The target is a VWFA domain-containing protein from Oligoflexia, possibly a single domain of it: MITQEELNMRNYVVVIDRSGSMSDSVSSSNFMSRWNYAKESVLALARKCTELDPDGIDVYTFNRTFQKFSNTTHEKVAEIFKNVSPNGGTDFVPVLTDVIQNHFEHSDRPTSVIVITDGEPTDGVQGQRNLANLLVNTTKKMESDNEFGISFIQIGDDKSARDFLKKLDDELVSVGAKFDICDTKTCDEMENMSLDQVLLDIIND

The starting design is a 75-residue minibinder: QDPSLSPEAFATAAQEPRDLASYLVRLADYYARQDVAETGDTSPEGVEKRRAGGQLAAILFYAMYRRVYKHRRRQ

In silico complex, binder last:
Amino acid sequence: MITQEELNMRNYVVVIDRSGSMSDSVSSSNFMSRWNYAKESVLALARKCTELDPDGIDVYTFNRTFQKFSNTTHEKVAEIFKNVSPNGGTDFVPVLTDVIQNHFEHSDRPTSVIVITDGEPTDGVQGQRNLANLLVNTTKKMESDNEFGISFIQIGDDKSARDFLKKLDDELVSVGAKFDICDTKTCDEMENMSLDQVLLDIIND
Amino acid sequence: QDPSLSPEAFATAAQEPRDLASYLVRLADYYARQDVAETGDTSPEGVEKRRAGGQLAAILFYAMYRRVYKHRRRQ
Repeated sequence: MITQEELNMRNYVVVIDRSGSMSDSVSSSNFMSRWNYAKESVLALARKCTELDPDGIDVYTFNRTFQKFSNTTHEKVAEIFKNVSPNGGTDFVPVLTDVIQNHFEHSDRPTSVIVITDGEPTDGVQGQRNLANLLVNTTKKMESDNEFGISFIQIGDDKSARDFLKKLDDELVSVGAKFDICDTKTCDEMENMSLDQVLLDIIND
Repeated sequence: QDPSLSPEAFATAAQEPRDLASYLVRLADYYARQDVAETGDTSPEGVEKRRAGGQLAAILFYAMYRRVYKHRRRQ
């Protein structure tokens, strides 16, 4: 049985893409902006996480740079979304470097990271390579696969972004990682399916 | 508060994939209702945004705990 104590003994970090493409609609059949979709979901999540983690959660927003918000409540999440507009490019390396560094400074607790993004690195193949290298090197500092993990949640319907993020999920060990620390879920999988079926597919994967 | 969303209910539901999926659907509905209670926004556009946001939030919740869930099933 998973216990409240086990859940409370992890660090939870939410990393939110605020690049310019986040102003675009989620899909051709869902015209809500990607930014607003992220906003509503992170607000809801923050309410629950405040109940589970008395130290709060860390929230980051990023484009080619990043901003960190420590010990964030749902009221603070609302403030972040009010005061930040999507702009600029996408670079995962600076923000995830900070997340990873903070994890190892507090190595007495495992860390779960969620990255909400719609895109691939602005710097193309080199940006993809730089991210993969960061992740591979991170796994070499780890003692177990439970210690640190990143879930990429892809918003939007961009095929190249999906392919890139699925490649991180599928191939990190084959390019040298000690542990498989990445998984990817895409929101376009929810179209034309009930929520319970989507969730069942994710759980069984 | 809601006993169907308690930590005990999560732990029980996590024994079977279908039960865990049902728990997460209830969590999505809970998120949507909490947002209405706090904002007071009952417009059709607001309702749809919260429903969509609640669904994604349930997925994010599973993603946060996925490693704990998968680790416990290996034991």

The binder's third helix lies along a largely nonpolar site that includes target Leu45, Ile114, Ile116 and Ile153. Its second helix meets target Leu199, Leu200 and Ile203, as well as a charged stretch from Glu40 to Glu51, while its first helix sits by the target's N-terminus.

All structures here are computed, and each swap's effect is inferred from those models rather than measured. Each variant is built on, and compared with, the best design so far, called the incumbent.

## Variant 1

Problem: Binder Leu60 sits midway along helix 3. What does L60F do?

Solution: Predicted binding is far weaker. Leucine nestles among target Ser41, Leu45, Ile114, Ile116 and Ile153, and the rigid ring is probably too bulky for that pocket. The variant cannot be placed reliably on the target, so its contacts are unknown.

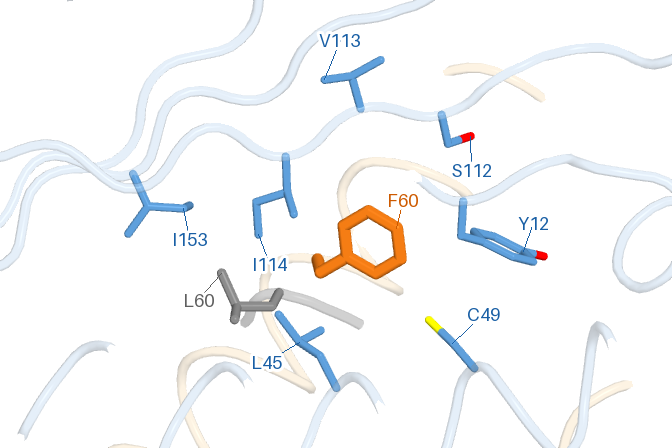
L60F near target Leu45, Ile114 and Ile153, with the old side chain gray, the new one orange and target residues blue. These views use one predicted model apiece and draw its polar contacts as dashes; the text goes by what most predictions agree on, which may be fewer bonds.

## Variant 2

Problem: How do L24M and D35E, both in helix 2, fare together?

Solution: The pair underperforms in silico. Methionine keeps leucine's contact with target Leu199. Glutamate adds a hydrogen bond to target His74 but, like aspartate, pairs with Arg47 while lying near the negative Glu40. This variant alone cannot apportion the loss.

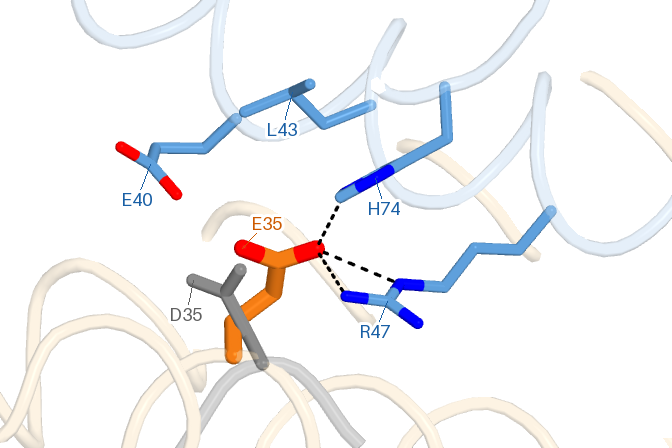
D35E beside target Glu40, Arg47 and His74.

## Variant 3

Problem: What follows from R72H, near the end of helix 3?

Solution: Predicted binding is essentially unchanged, and the incumbent stays. Histidine gives up the salt bridge to target Glu6, keeps contact with Ile2 and adds Met1. The bridge appears dispensable, or else the new packing offsets its loss.

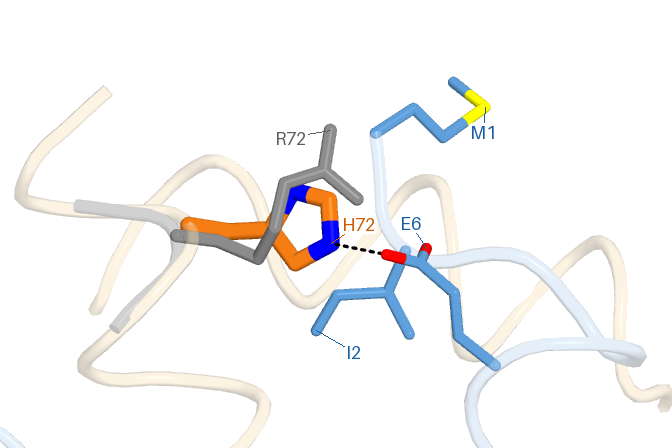
R72H with target Met1, Ile2 and Glu6.

## Variant 4

Problem: A21V and E38I make helix 2 more hydrophobic. What is the effect?

Solution: The result is a computed tie, and neither swap is kept. Valine reaches target Asp196 and Leu199 as well as Leu200, whereas isoleucine forfeits glutamate's salt bridge and only grazes target Arg47. The effects may cancel, or both may be small.

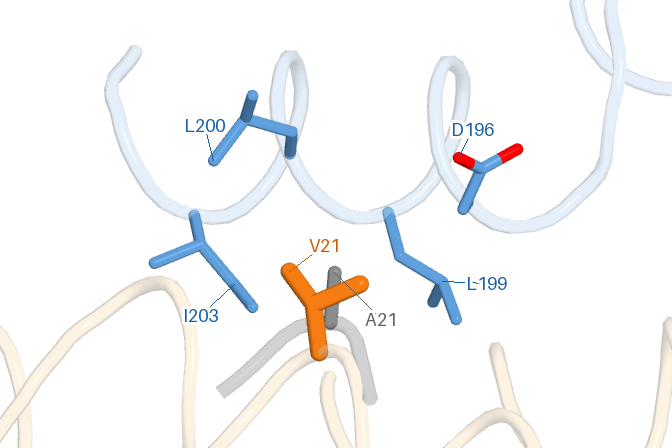
A21V among target Asp196, Leu199 and Leu200.

## Variant 5

Problem: What happens when L20V shortens a helix 2 side chain?

Solution: The swap is predicted to destabilize the complex. Both residues touch target Ile203, so the contacts do not explain the loss. Valine's shorter reach or lower helix propensity may contribute.

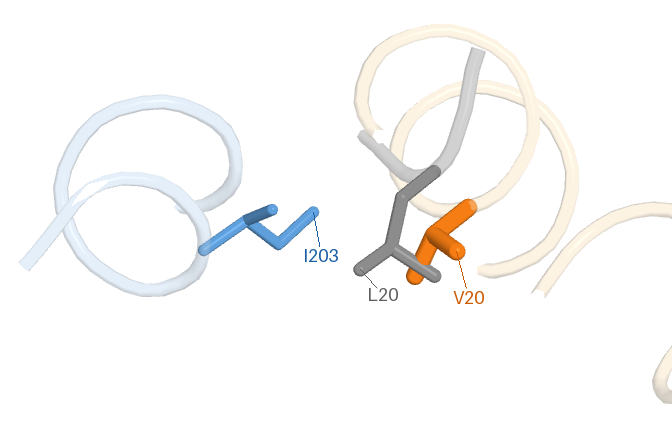
L20V next to target Ile203.

## Variant 6

Problem: How does L24M fare alone?

Solution: It brings a predicted loss. Leucine rests against target Leu199, while methionine here only brushes Leu195 and Leu199. A branched side chain seems to fit this patch better than a flexible one, which could also account for variant 2.

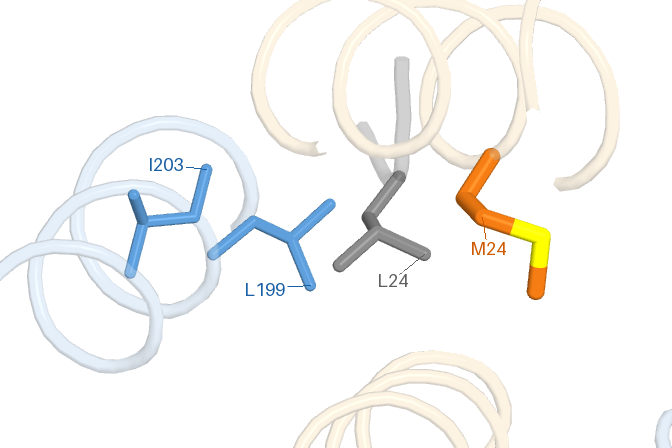
L24M with target Leu199 and Ile203.

## Variant 7

Problem: D35R reverses a charge in helix 2. What results?

Solution: Predicted binding is far stronger, and this variant becomes the incumbent. Aspartate pairs with target Arg47 but lies close to the like-charged Glu40. Arginine instead forms a salt bridge with Glu40, despite the nearby target Lys39, and binder Arg50 now pairs with Glu40 too. Relief of the repulsion between the two acids is a likely cause.

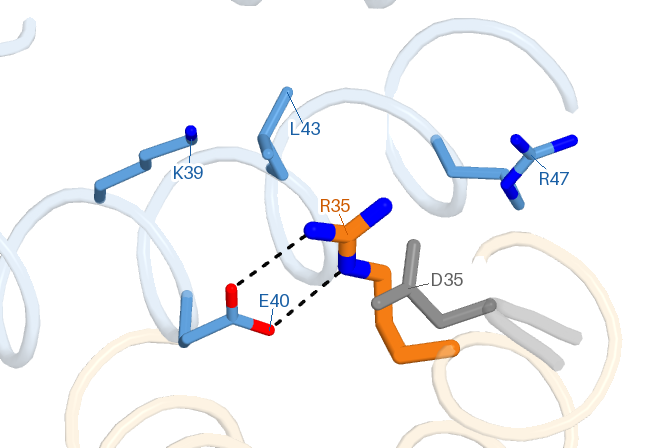
D35R beside target Lys39, Glu40 and Arg47.

## Variant 8

Problem: What do K49Y and L60D do in helix 3?

Solution: Together they weaken predicted binding and are dropped. Tyrosine keeps lysine's contact with target Met32, adds Glu40 and hydrogen-bonds to Asn36. Aspartate hydrogen-bonds to target Ser41 and touches Ile114, but loses leucine's contacts with Leu45, Ile116 and Ile153. Burying a charge is the likelier cost, although the swaps are not separated.

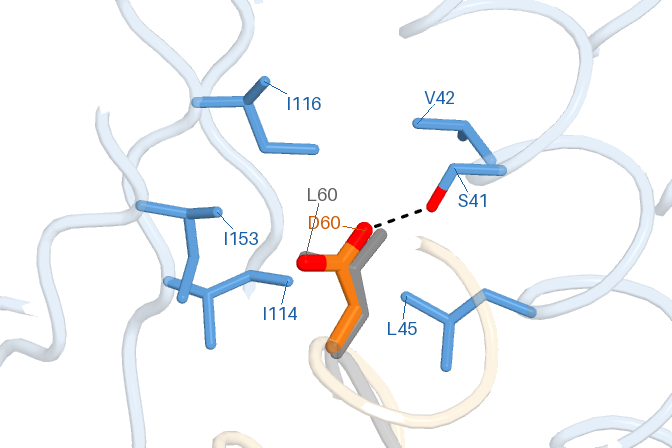
L60D among target Ser41, Leu45, Ile114, Ile116 and Ile153.

## Variant 9

Problem: Y31M replaces an aromatic ring in helix 2. How does the complex respond?

Solution: The swap is predicted to stabilize it and is carried forward. Tyrosine touches target Ala44, Arg47 and Lys48; methionine touches only Ala44. Meanwhile, binder Arg35 settles against target Leu43 and Ala44, suggesting that the slimmer side chain lets its neighbour fit more closely.

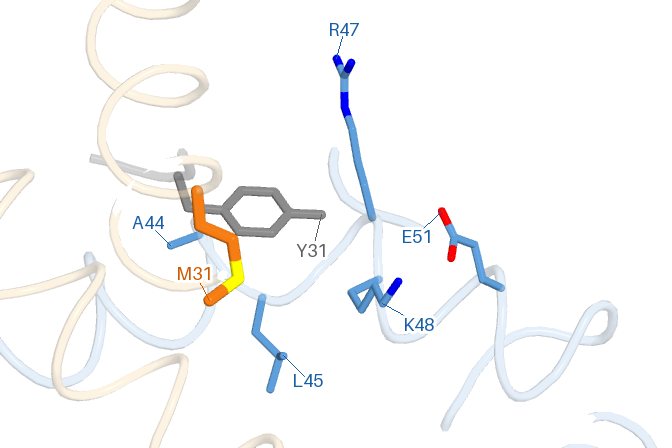
Y31M near target Ala44, Arg47 and Lys48.

## Variant 10

Problem: What happens when R35S puts a small, neutral residue at binder position 35?

Solution: Predicted binding holds steady, and the incumbent keeps Arg35. Serine trades the salt bridge to target Glu40 and the contacts with Leu43 and Ala44 for a hydrogen bond to Arg47. The gain in variant 7 therefore probably owes more to removing the acid than to adding arginine.

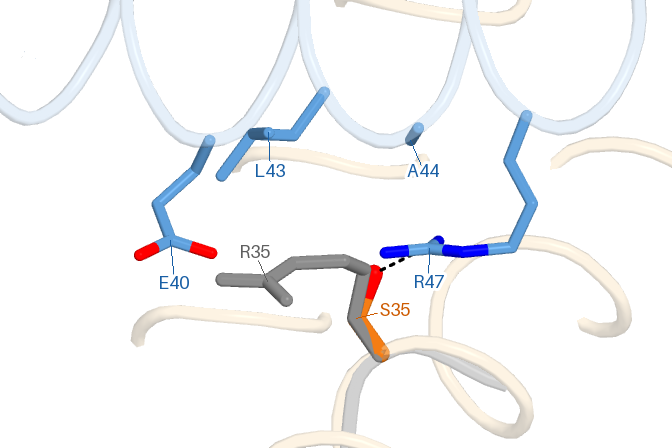
R35S with target Glu40, Leu43, Ala44 and Arg47.

## Variant 11

Problem: How does P17W in helix 2 combine with R50H in helix 3?

Solution: The predicted loss is large, and no dependable model of the complex emerges. In the incumbent, Pro17 touches target Ile203 and Arg50 pairs with target Glu40. Tryptophan's bulk, the removal of that salt bridge, or both could be responsible.

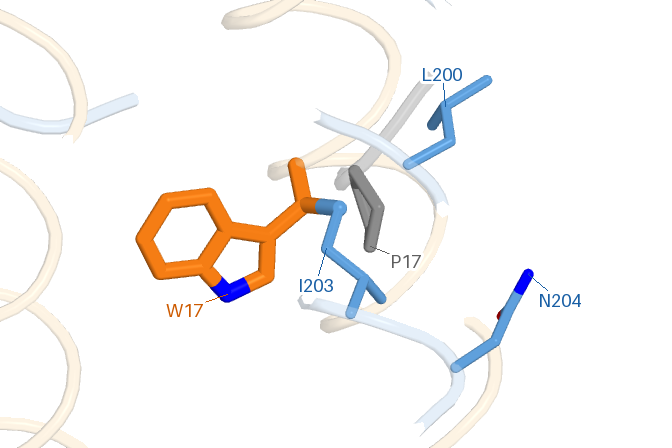
P17W near target Leu200, Ile203 and Asn204.

## Variant 12

Problem: What comes of Q15K in helix 1 with G53A in helix 3?

Solution: The variant matches the incumbent in silico and is not adopted. Lysine loosens glutamine's contact with target Met1. Where glycine hardly meets the target, alanine touches Glu40 and makes a backbone hydrogen bond with Ser41, but binder Arg50 stops packing against Glu40. These small changes may balance.

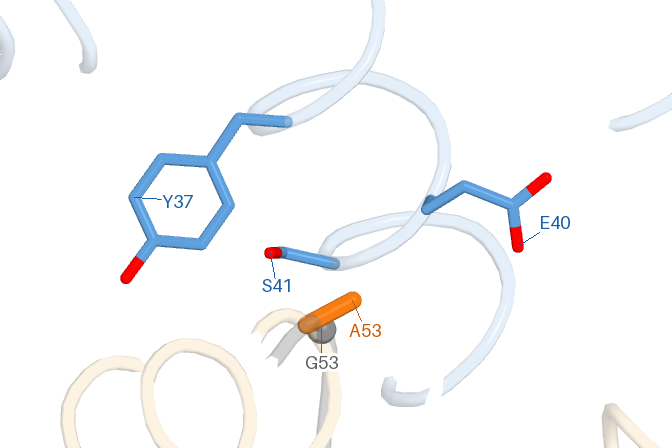
G53A beside target Tyr37, Glu40 and Ser41.

## Variant 13

Problem: P7L in helix 1 and A52R in helix 3 both enlarge side chains. What is the outcome?

Solution: The pair outperforms the incumbent in silico, and both swaps are kept. Proline touches only target Gln4, while leucine also reaches the target's nonpolar Leu7 and Leu52. Arginine retains alanine's contact with target Tyr37, extends to Asn30 and Met32, hydrogen-bonds to the Ser29 backbone and forms a salt bridge with Glu191. Both plausibly help, but neither can be credited alone.

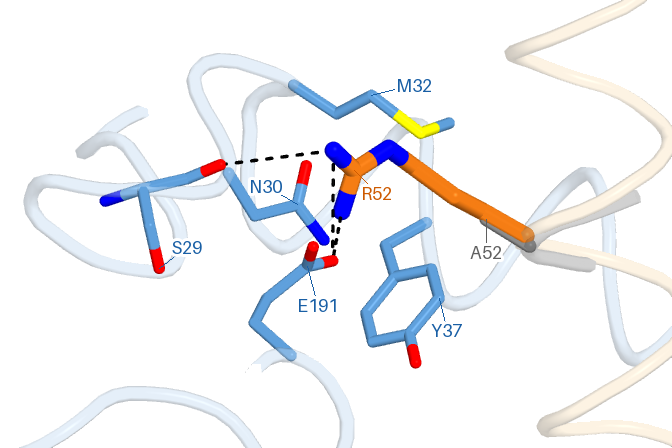
A52R with target Ser29, Asn30, Met32, Tyr37 and Glu191.

## Variant 14

Problem: Y65F removes a hydroxyl from helix 3. What changes?

Solution: There is no clear predicted gain or loss, so tyrosine stays. Both rings lie against target Leu7 and Tyr12, and phenylalanine adds target Leu52. The hydroxyl seems to contribute little.

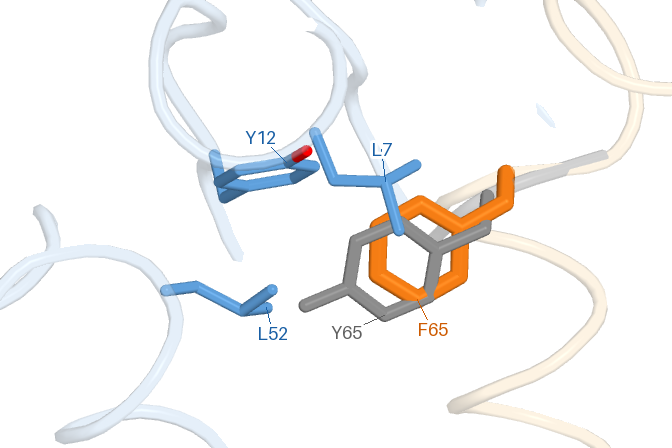
Y65F among target Leu7, Tyr12 and Leu52.

## Variant 15

Problem: What does L5H do in the binder's opening loop?

Solution: Modelled binding is about the same, and leucine remains. Either residue hydrogen-bonds to target Lys48 through its backbone, which probably explains why the side chain matters little.

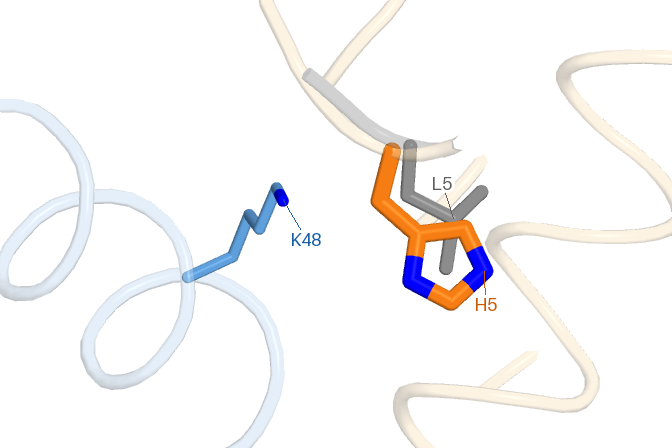
L5H next to target Lys48.

## Variant 16

Problem: A63S adds a hydroxyl to helix 3. How does it fare?

Solution: The swap is neutral in silico and is not kept. Alanine and serine both only skim target Ile114, Ser151 and Ile153, so either small residue appears to fit.

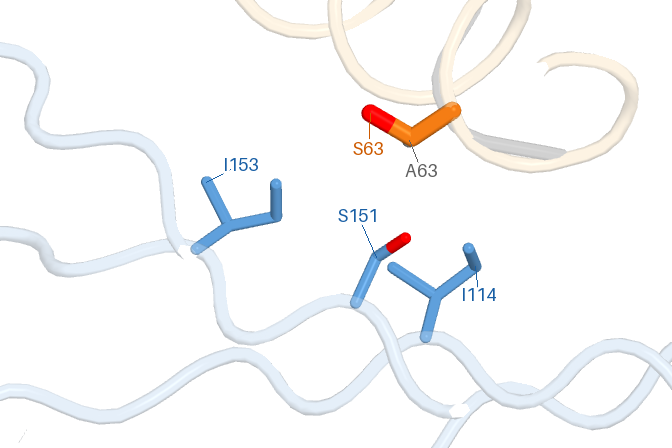
A63S near target Ile114, Ser151 and Ile153.

## The resulting design

The overall best is variant 13, which carries P7L, Y31M, D35R and A52R and has far stronger predicted binding than the start: QDPSLSLEAFATAAQEPRDLASYLVRLADYMARQRVAETGDTSPEGVEKRRRGGQLAAILFYAMYRRVYKHRRRQ

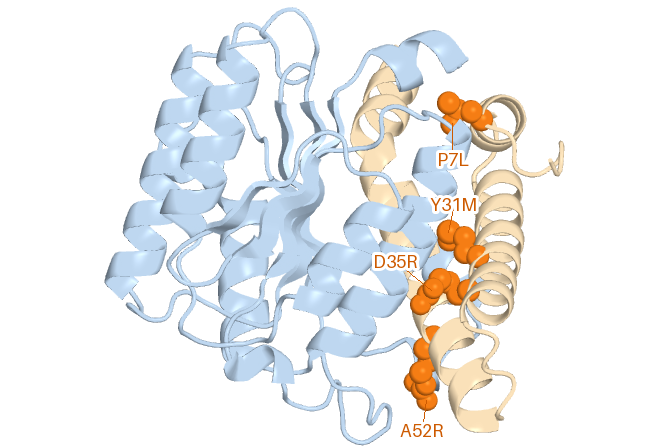
The whole final complex, with the target pale blue, the binder pale orange and side chains that differ from the start as orange spheres.

The predictions favor leucine at binder position 60, in the pocket around target Leu45, and at positions 20 and 24, against target Ile203 and Leu199. Near target Glu40 they favor a non-acidic residue at binder position 35, either arginine or serine, with methionine preferred to tyrosine at 31. They also favor the combination of leucine at binder position 7 and arginine at 52, which reach further nonpolar surface and target Glu191, respectively.

Binder positions 5, 63, 65 and 72 tolerate the swaps tried. The models argue against phenylalanine at 60, valine at 20, methionine at 24 and an acid at 35. With less certainty, because the swaps come in pairs, they also discourage burying a charge at 60 and replacing binder Pro17 and Arg50 together.